# Side-chain substitutions in a minibinder against a Carnobacteriaceae regulatory protein

The target is a transcriptional regulatory protein from Carnobacteriaceae.

Target sequence: MVYHVLIVEDDPMVLSINRRYLEKIPGFIVSGTCGSFDEAIRLTSKHTYDLLLVDVNIQGKSGLDLIRALRKRDYPADLIMITAAGEQEAIRIGLQCGIVDYILKPFQFKRFEKSIEAFVQRQELLNSRKPITQKQLDQFRSLDKQPEEKDNDAIDKGLTPSTLTMIMACIDQQKGDFTVNDITSLANLSHVSVRKYLRYLEDKQVIEMRLEYGTVGRPTAFYRKK

Starting binder sequence: MLEKIASDLLKILLRIQKYNDKYTKRLKNAIKILIIQIMVDGSSIEDIKELYRLMVQYLRKNRSKFPDSMDPIIQELIDIYKENFGDIQ

The predicted pose of the binder on its target:
Amino acid sequence: MVYHVLIVEDDPMVLSINRRYLEKIPGFIVSGTCGSFDEAIRLTSKHTYDLLLVDVNIQGKSGLDLIRALRKRDYPADLIMITAAGEQEAIRIGLQCGIVDYILKPFQFKRFEKSIEAFVQRQELLNSRKPITQKQLDQFRSLDKQPEEKDNDAIDKGLTPSTLTMIMACIDQQKGDFTVNDITSLANLSHVSVRKYLRYLEDKQVIEMRLEYGTVGRPTAFYRKK
Amino acid sequence: MLEKIASDLLKILLRIQKYNDKYTKRLKNAIKILIIQIMVDGSSIEDIKELYRLMVQYLRKNRSKFPDSMDPIIQELIDIYKENFGDIQ
């Protein structure tokens, strides 16, 4: 079975990455691309796609409006949202619309592949003629929770440019003060590793740290972008 | 070659963190994409050249919309492309 994908993205560089990543995965064809809400509406009115990759921001319009329009029409495609930092309202609304996954930019192939796997598993579960079991439903919900696994091994001997870049992307997703825990959750890195990179970024004047004292216990270190 | 490009891009990325206009924010993302493609995903030289070319196109199309102080940095990014990949369209 071959799945047909529409990519809705106005940034040619992000579009190129999404296409390349999808083409690495057997069973998928990029059947359409567009950079605007109006074109996406036109294409989905004339064509059937199995999956849409939708950027939250399309030429200053919300990709969420596209999702709402498609859901109003009961358009049968599944959706993966791709977003930049600071789009918490988009995340909330996307979850309410039953999207397959939510990917933050910039991302690497492994994260993209996991979203595609979630789509395939959803398709296989829902297209099965067998009754859906409680175990399958619980497994389905687990896939929606969060990426897990690995990459704690990515940081060994000092700082690497790739990891520094990923941590900077995670920091860009923060809307104010953040802690080491906020970054470890997003970057899937150890606390020790994240502290090294935050110290480096503080030394470079990219972020600043302050201590906040509670009534008991040790002070909490908070960071923010300068 | 590619490792040096990633190193140069990272240095520029650190220098432009203070800019928060929408054009520089998009540039920061493009630079991050290039570094990830070079260092994490192991993309071919041909793929990196094409991605960087798209960033150069964005820079040239929108050059007047960046803060004035960004102009030397924009030129630096274009020069890195020319030096490593040759002609620009």

Every structure and every effect on binding described here comes from computation, and none has been measured.

## Contacts from helices 1, 2 and 3

The first mutant changes binder glutamine 17 to phenylalanine and methionine 39 to glutamate. Gln17, in helix 1, rests on target Met168 and Val206, and Met39, in helix 2, on target Ser162. The mutant is predicted to bind more avidly than the starting design and becomes the template for further substitutions. Phe17 adds target Ile171, Asp172 and Lys225 to its contacts, while Glu39 lies against target Pro161. Binder Asn20 also gains a hydrogen bond to target Lys225, and binder Lys28 a salt bridge to target Asp172. Broader packing may help, but neither substitution can be credited alone.

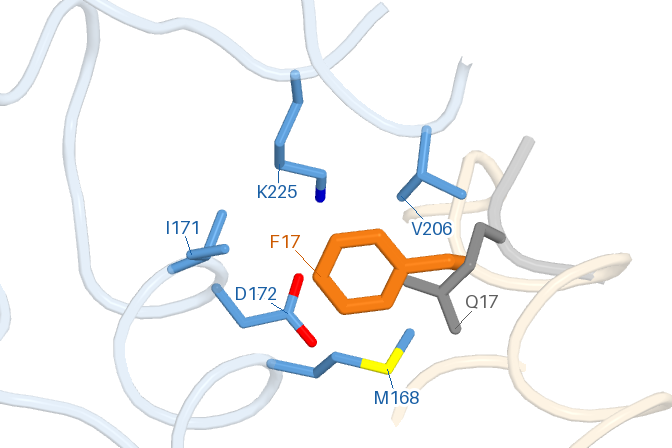
Glutamine 17 to phenylalanine beside target Met168, Ile171, Asp172, Val206 and Lys225, with the old side chain gray, the new one orange and target residues blue. In every panel, a dashed line is a polar contact in that particular model; the description keeps to bonds found in a majority of the models.

In helix 3, binder aspartate 47 to proline replaces a salt bridge to target Arg20. This mutant is probably far looser than the template and is set aside. It cannot be placed on the target with confidence. Proline removes the charge and lacks the backbone amide hydrogen that a helix uses, and either loss could be responsible.

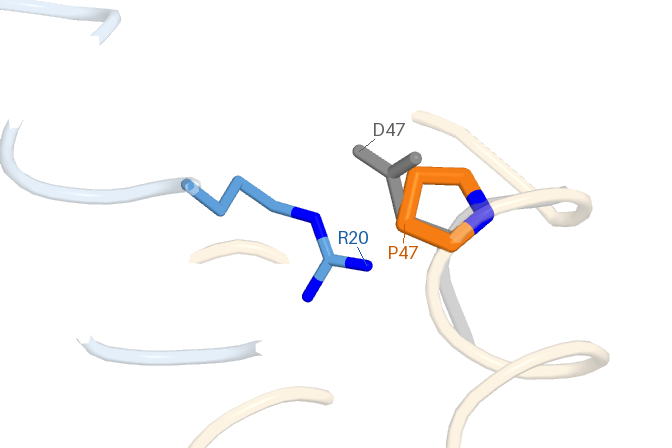
Aspartate 47 to proline, with target Arg20.

Binder isoleucine 33 to phenylalanine alters a helix 2 residue that touches target Met13 and Ile17. The mutant gains predicted affinity and becomes the template. The ring keeps target Ile17, leaves Met13 and reaches Val14, Lys105, Pro106 and Phe107. It probably fills a largely nonpolar space between the target's helix and loop that isoleucine cannot span.

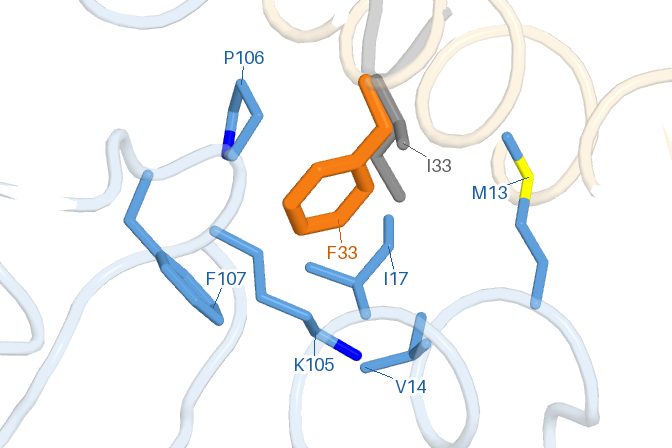
Isoleucine 33 to phenylalanine among target Met13, Val14, Ile17, Lys105, Pro106 and Phe107.

## The edges of the interface

Binder arginine 26 to tyrosine is paired with asparagine 29 to lysine in helix 2. Arg26 forms a salt bridge with target Asp11, and Asn29 grazes target Val14, Lys105 and Pro106. In the prediction, the mutant performs far worse than the template. Tyr26 hydrogen-bonds to target Asp11, and Lys29 takes over the salt bridge but sits near the positive target Lys105. Repulsion there may make the relocated charge a poor replacement.

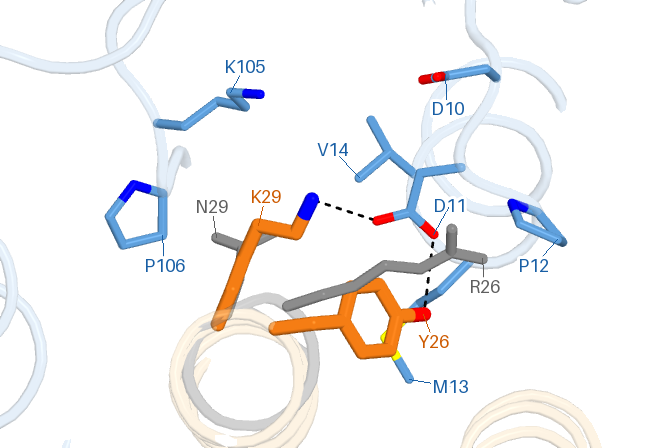
Arginine 26 to tyrosine and asparagine 29 to lysine, near target Asp11, Val14, Lys105 and Pro106.

The next mutant combines binder lysine 18 to glutamine with lysine 28 to tyrosine. Lys18, in a loop, brushes target Lys226, and Lys28, in helix 2, lies near target Lys225. The computed effect on binding is unfavorable. Neither new residue holds a steady contact, binder Phe17 leaves target Ile171, and binder Asn20 loses its hydrogen bond to target Lys225. These losses may outweigh any relief from separating like charges.

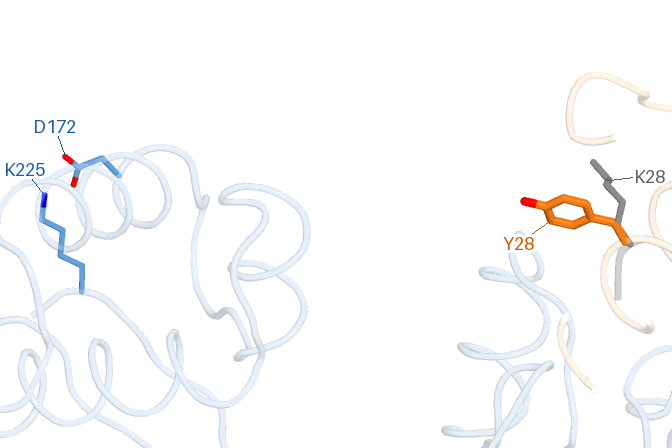
Lysine 28 to tyrosine, with target Asp172 and Lys225.

Binder valine 40 to tyrosine enlarges a helix 2 residue that leans on target Gln108. Judged against the template, the predicted effect is neutral, and valine stays. Tyr40 reaches target Tyr21, Lys24 and Phe109, but binder Asp41 loses its hydrogen bonds to target Tyr21 and the Phe109 backbone. One set of contacts appears to be traded for another.

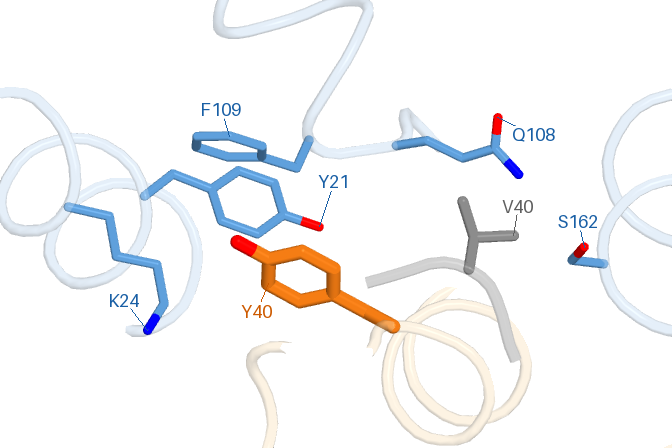
Valine 40 to tyrosine, near target Tyr21, Lys24, Gln108 and Phe109.

Binder phenylalanine 17 to histidine changes the ring that covers target Met168, Ile171, Asp172, Val206 and Lys225. The mutant is expected to bind much as the template does and is not adopted. Of those partners, His17 keeps only Val206, while elsewhere binder Gln37 gains a hydrogen bond to target Arg20. The contacts do not readily explain this tolerance, which suggests that phenylalanine's broad packing is dispensable.

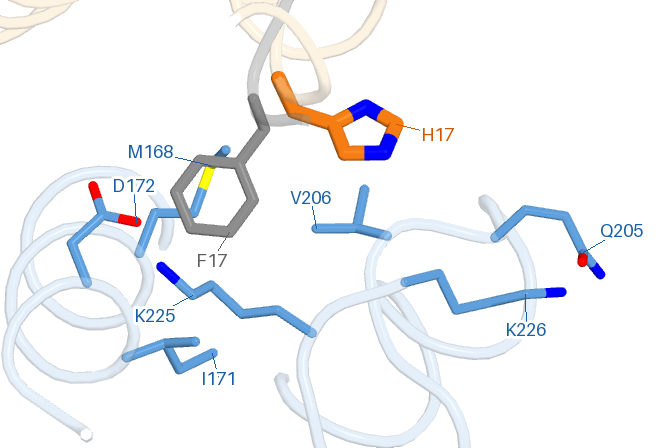
Phenylalanine 17 to histidine, with target Met168, Ile171, Asp172, Val206 and Lys225.

Binder lysine 11 to glutamate accompanies valine 40 to alanine. Lys11, in helix 1, has no steady target partner, whereas Val40 contacts target Gln108. Predicted binding is far looser than the template's. Glu11 only skims target Lys204, Ala40 makes no lasting contact, and binder Asp41 again loses its hydrogen bonds. Unlike tyrosine, alanine offers nothing in exchange, although the charge reversal may contribute too.

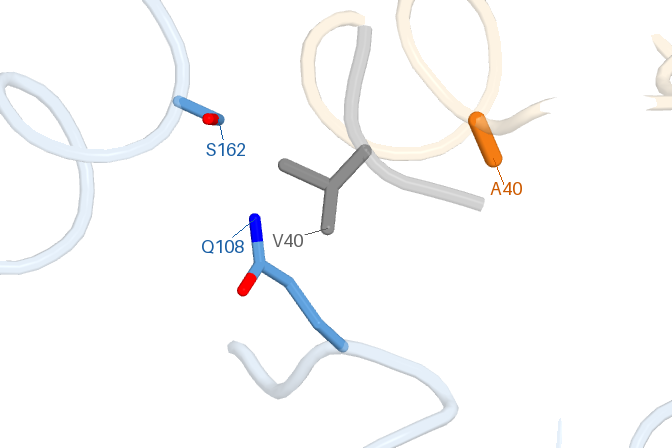
Valine 40 to alanine, with target Gln108 and Ser162.

## Helix 2 and its neighbors

Binder alanine 30 to isoleucine adds bulk where helix 2 meets target Met13. The mutant suffers a large loss of predicted affinity. Ile30 still touches target Met13, but binder Leu54 no longer does. The space is probably too tight for a branched side chain, which gains no partner and may displace a neighbor.

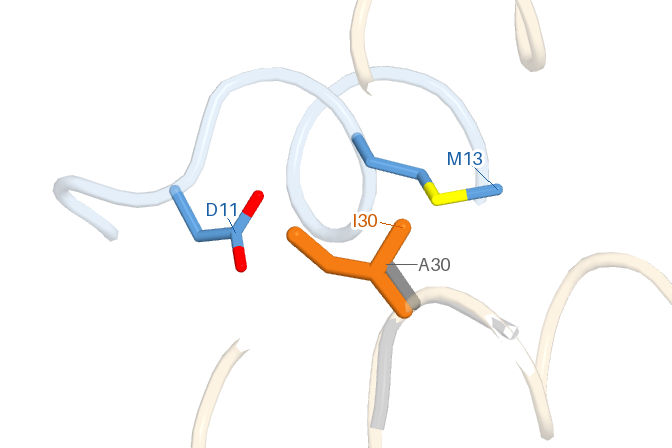
Alanine 30 to isoleucine, with target Asp11 and Met13.

Binder isoleucine 36 to tyrosine comes with leucine 51 to tyrosine. Ile36 sits against target Pro106, Gln108 and Met166, and Leu51, in helix 3, against target Met13 and Ile17. This mutant fares far worse than the template in the calculation. No reliable bound arrangement emerges. Either site may lack room for a large ring with a polar tip.

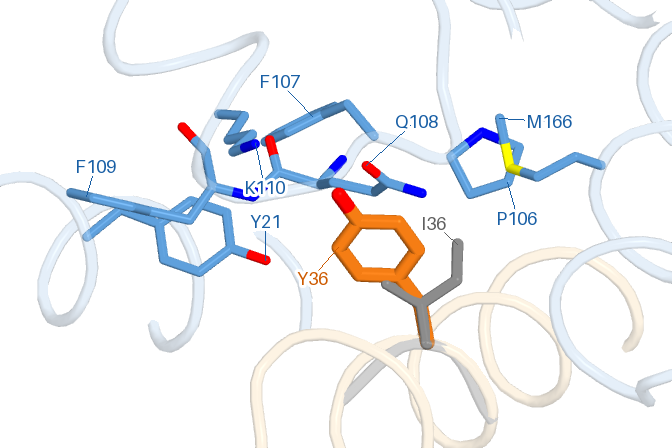
Isoleucine 36 to tyrosine, laid onto the earlier design's pose, near target Pro106, Gln108 and Met166.

Another mutant joins binder lysine 28 to tryptophan with glutamine 37 to valine. Lys28 is close to target Lys225, and Gln37 hydrogen-bonds to target Tyr21. The prediction for binding is strongly unfavorable. The mutant's position on the target is uncertain, so new contacts cannot be assigned. Valine cannot make the side-chain hydrogen bond and suits helices less well, while tryptophan may be too bulky for its charged surroundings.

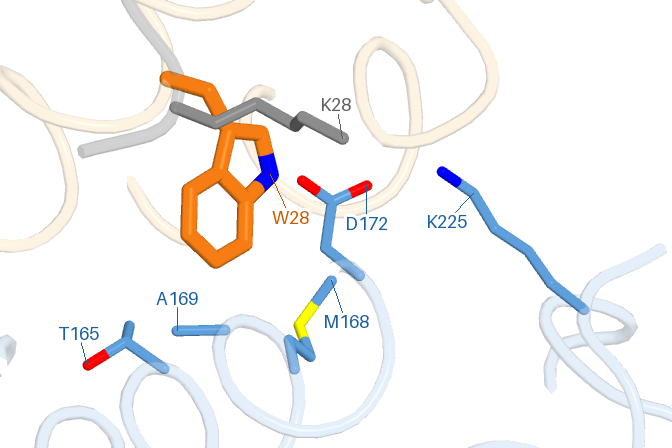
Lysine 28 to tryptophan, near target Met168, Asp172 and Lys225.

Binder lysine 18 to tryptophan is combined with aspartate 47 to tyrosine. Lys18 makes only glancing contact with target Lys226, and Asp47 pairs with target Arg20. The modelled effect is a large reduction in binding. Trp18 lies on target Val206, Lys225 and Lys226, while Tyr47 touches target Arg20 and hydrogen-bonds to Ser16 and the Ile17 backbone. These gains apparently fail to offset the lost salt bridge and the lost hydrogen bond from binder Asn20 to target Lys225.

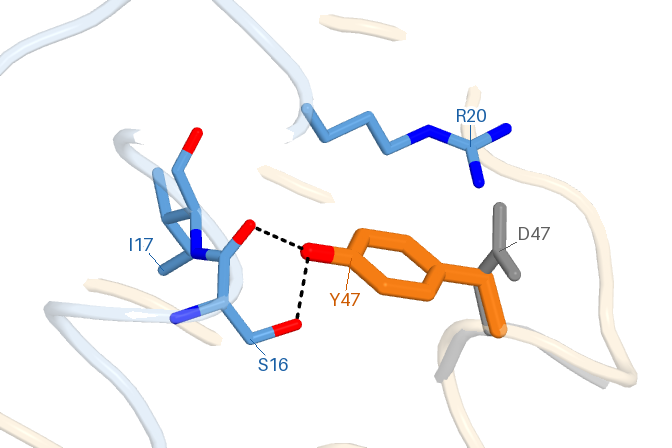
Aspartate 47 to tyrosine, with target Ser16, Ile17 and Arg20.

Binder aspartate 41 to isoleucine is made together with glutamate 50 to tyrosine. Asp41 hydrogen-bonds to target Tyr21 and the Phe109 backbone, while Glu50, in helix 3, is at the fringe of target Arg20. The mutant is predicted to bind far less avidly than the template. The model finds no dependable placement for it. Isoleucine may leave polar target groups unpartnered, and removing a negative charge near target Arg20 could add to the cost.

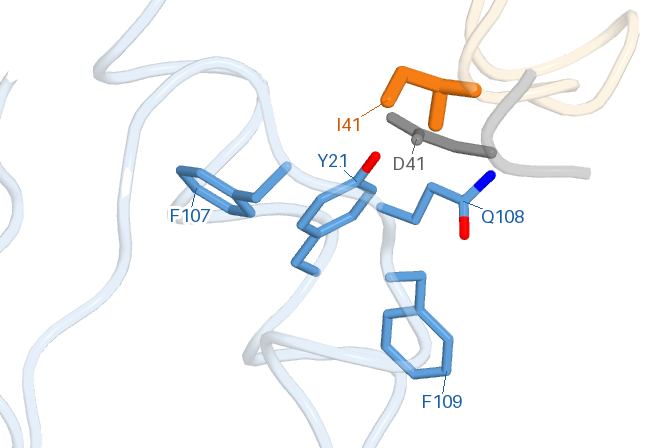
Aspartate 41 to isoleucine, with target Tyr21, Phe107, Gln108 and Phe109.

## Around the target's methionines

In helix 2, binder lysine 28 to arginine is paired with lysine 32 to methionine. Lys28 lies near target Lys225, and Lys32 touches target Pro106 and Thr165 while forming a salt bridge with Asp172. This mutant is probably tighter than the template, and both substitutions are carried forward. Arg28 now supplies the salt bridge to target Asp172, and Met32 adds target Met168 and Ala169 to its packing. The pair plausibly divides the work, with arginine holding the charge and methionine covering nonpolar surface.

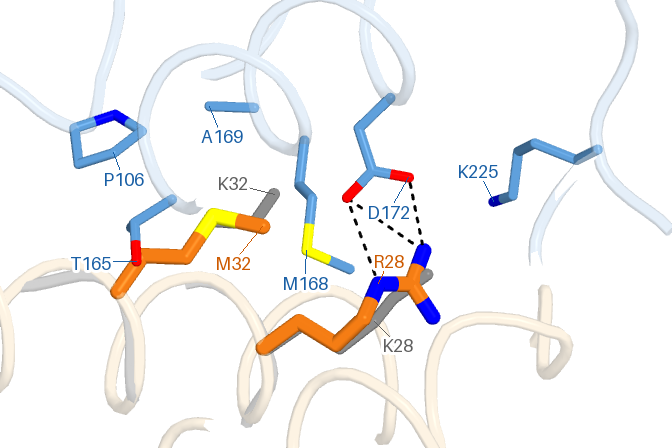
Lysine 32 to methionine and lysine 28 to arginine, with target Pro106, Thr165, Met168, Ala169, Asp172 and Lys225.

Binder alanine 30 to glycine removes the methyl group that meets target Met13. The mutant keeps its predicted affinity, and the template is unchanged. Gly30 makes only slight contact with that methionine. Taken with the isoleucine result, this suggests that smallness matters more here than the contact itself.

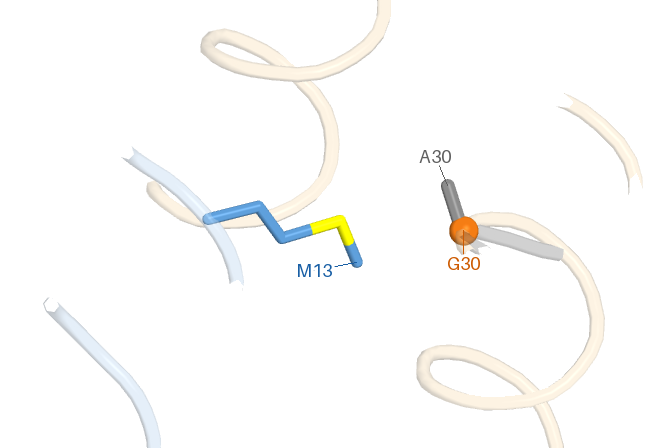
Alanine 30 to glycine, with target Met13.

Binder leucine 13 to isoleucine accompanies arginine 26 to asparagine. Leu13, in helix 1, rests on target Met168, and Arg26 pairs with target Asp11. The mutant is computed to perform worse than the template. Ile13 retains its contact, but Asn26 has no steady partner, and binder Met32 leaves target Ala169. The missing salt bridge is a likely cause, though an effect of isoleucine cannot be excluded.

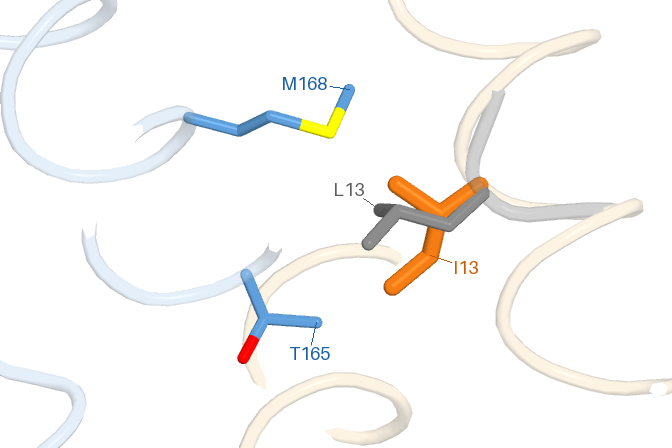
Leucine 13 to isoleucine, with target Thr165 and Met168.

Binder alanine 30 to glycine is combined with valine 40 to alanine, shortening residues that touch target Met13 and Gln108, respectively. The predicted effect on binding is unfavorable. Gly30 grazes target Met13, and Ala40 hardly reaches target Gln108 and Ser162. Because glycine alone is neutral on this template, the loss points to position 40, probably through reduced packing.

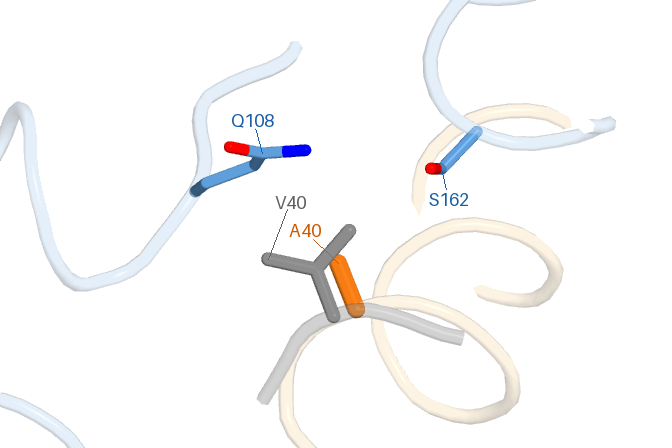
Valine 40 to alanine, beside target Gln108 and Ser162.

## What the target asks of a binder

The best design carries glutamine 17 to phenylalanine, lysine 28 to arginine, lysine 32 to methionine, isoleucine 33 to phenylalanine and methionine 39 to glutamate. It is predicted to bind far better than the starting design, with a confidently modelled interface.

Final binder sequence: MLEKIASDLLKILLRIFKYNDKYTKRLRNAIMFLIIQIEVDGSSIEDIKELYRLMVQYLRKNRSKFPDSMDPIIQELIDIYKENFGDIQ

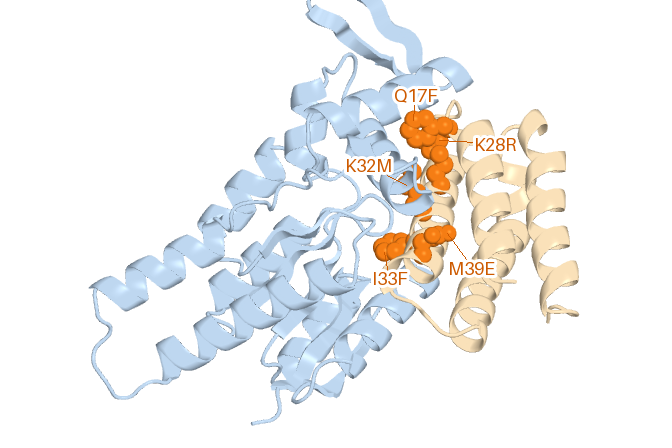
The final complex, with the target pale blue, the binder pale orange and side chains that differ from the start as orange spheres.

The predictions favor a nonpolar center on binder helix 2. Phe33, against target Ile17, Pro106 and Phe107, is the only gain traced to a single substitution. Met32 is favored together with Arg28, and aliphatic Ile36 and Leu51 are preferred to a pair of tyrosines. Position 30 should stay small, as alanine or glycine, whereas position 40 appears to need more than alanine and accepts valine or tyrosine. On helix 1, leucines cover target Pro161, Leu164 and Met168, and position 17 takes phenylalanine or histidine.

Around this center, the predictions favor matched polar partners: binder Arg26 with target Asp11, Arg28 with target Asp172, Asp47 with target Arg20, and Gln37 and Asp41 with target Tyr21. Most of this evidence comes from double mutants, so individual contributions remain uncertain. The predictions argue against proline at binder position 47, bulk at position 30, and exchanging salt bridges for aromatic rings, even where those rings make new contacts.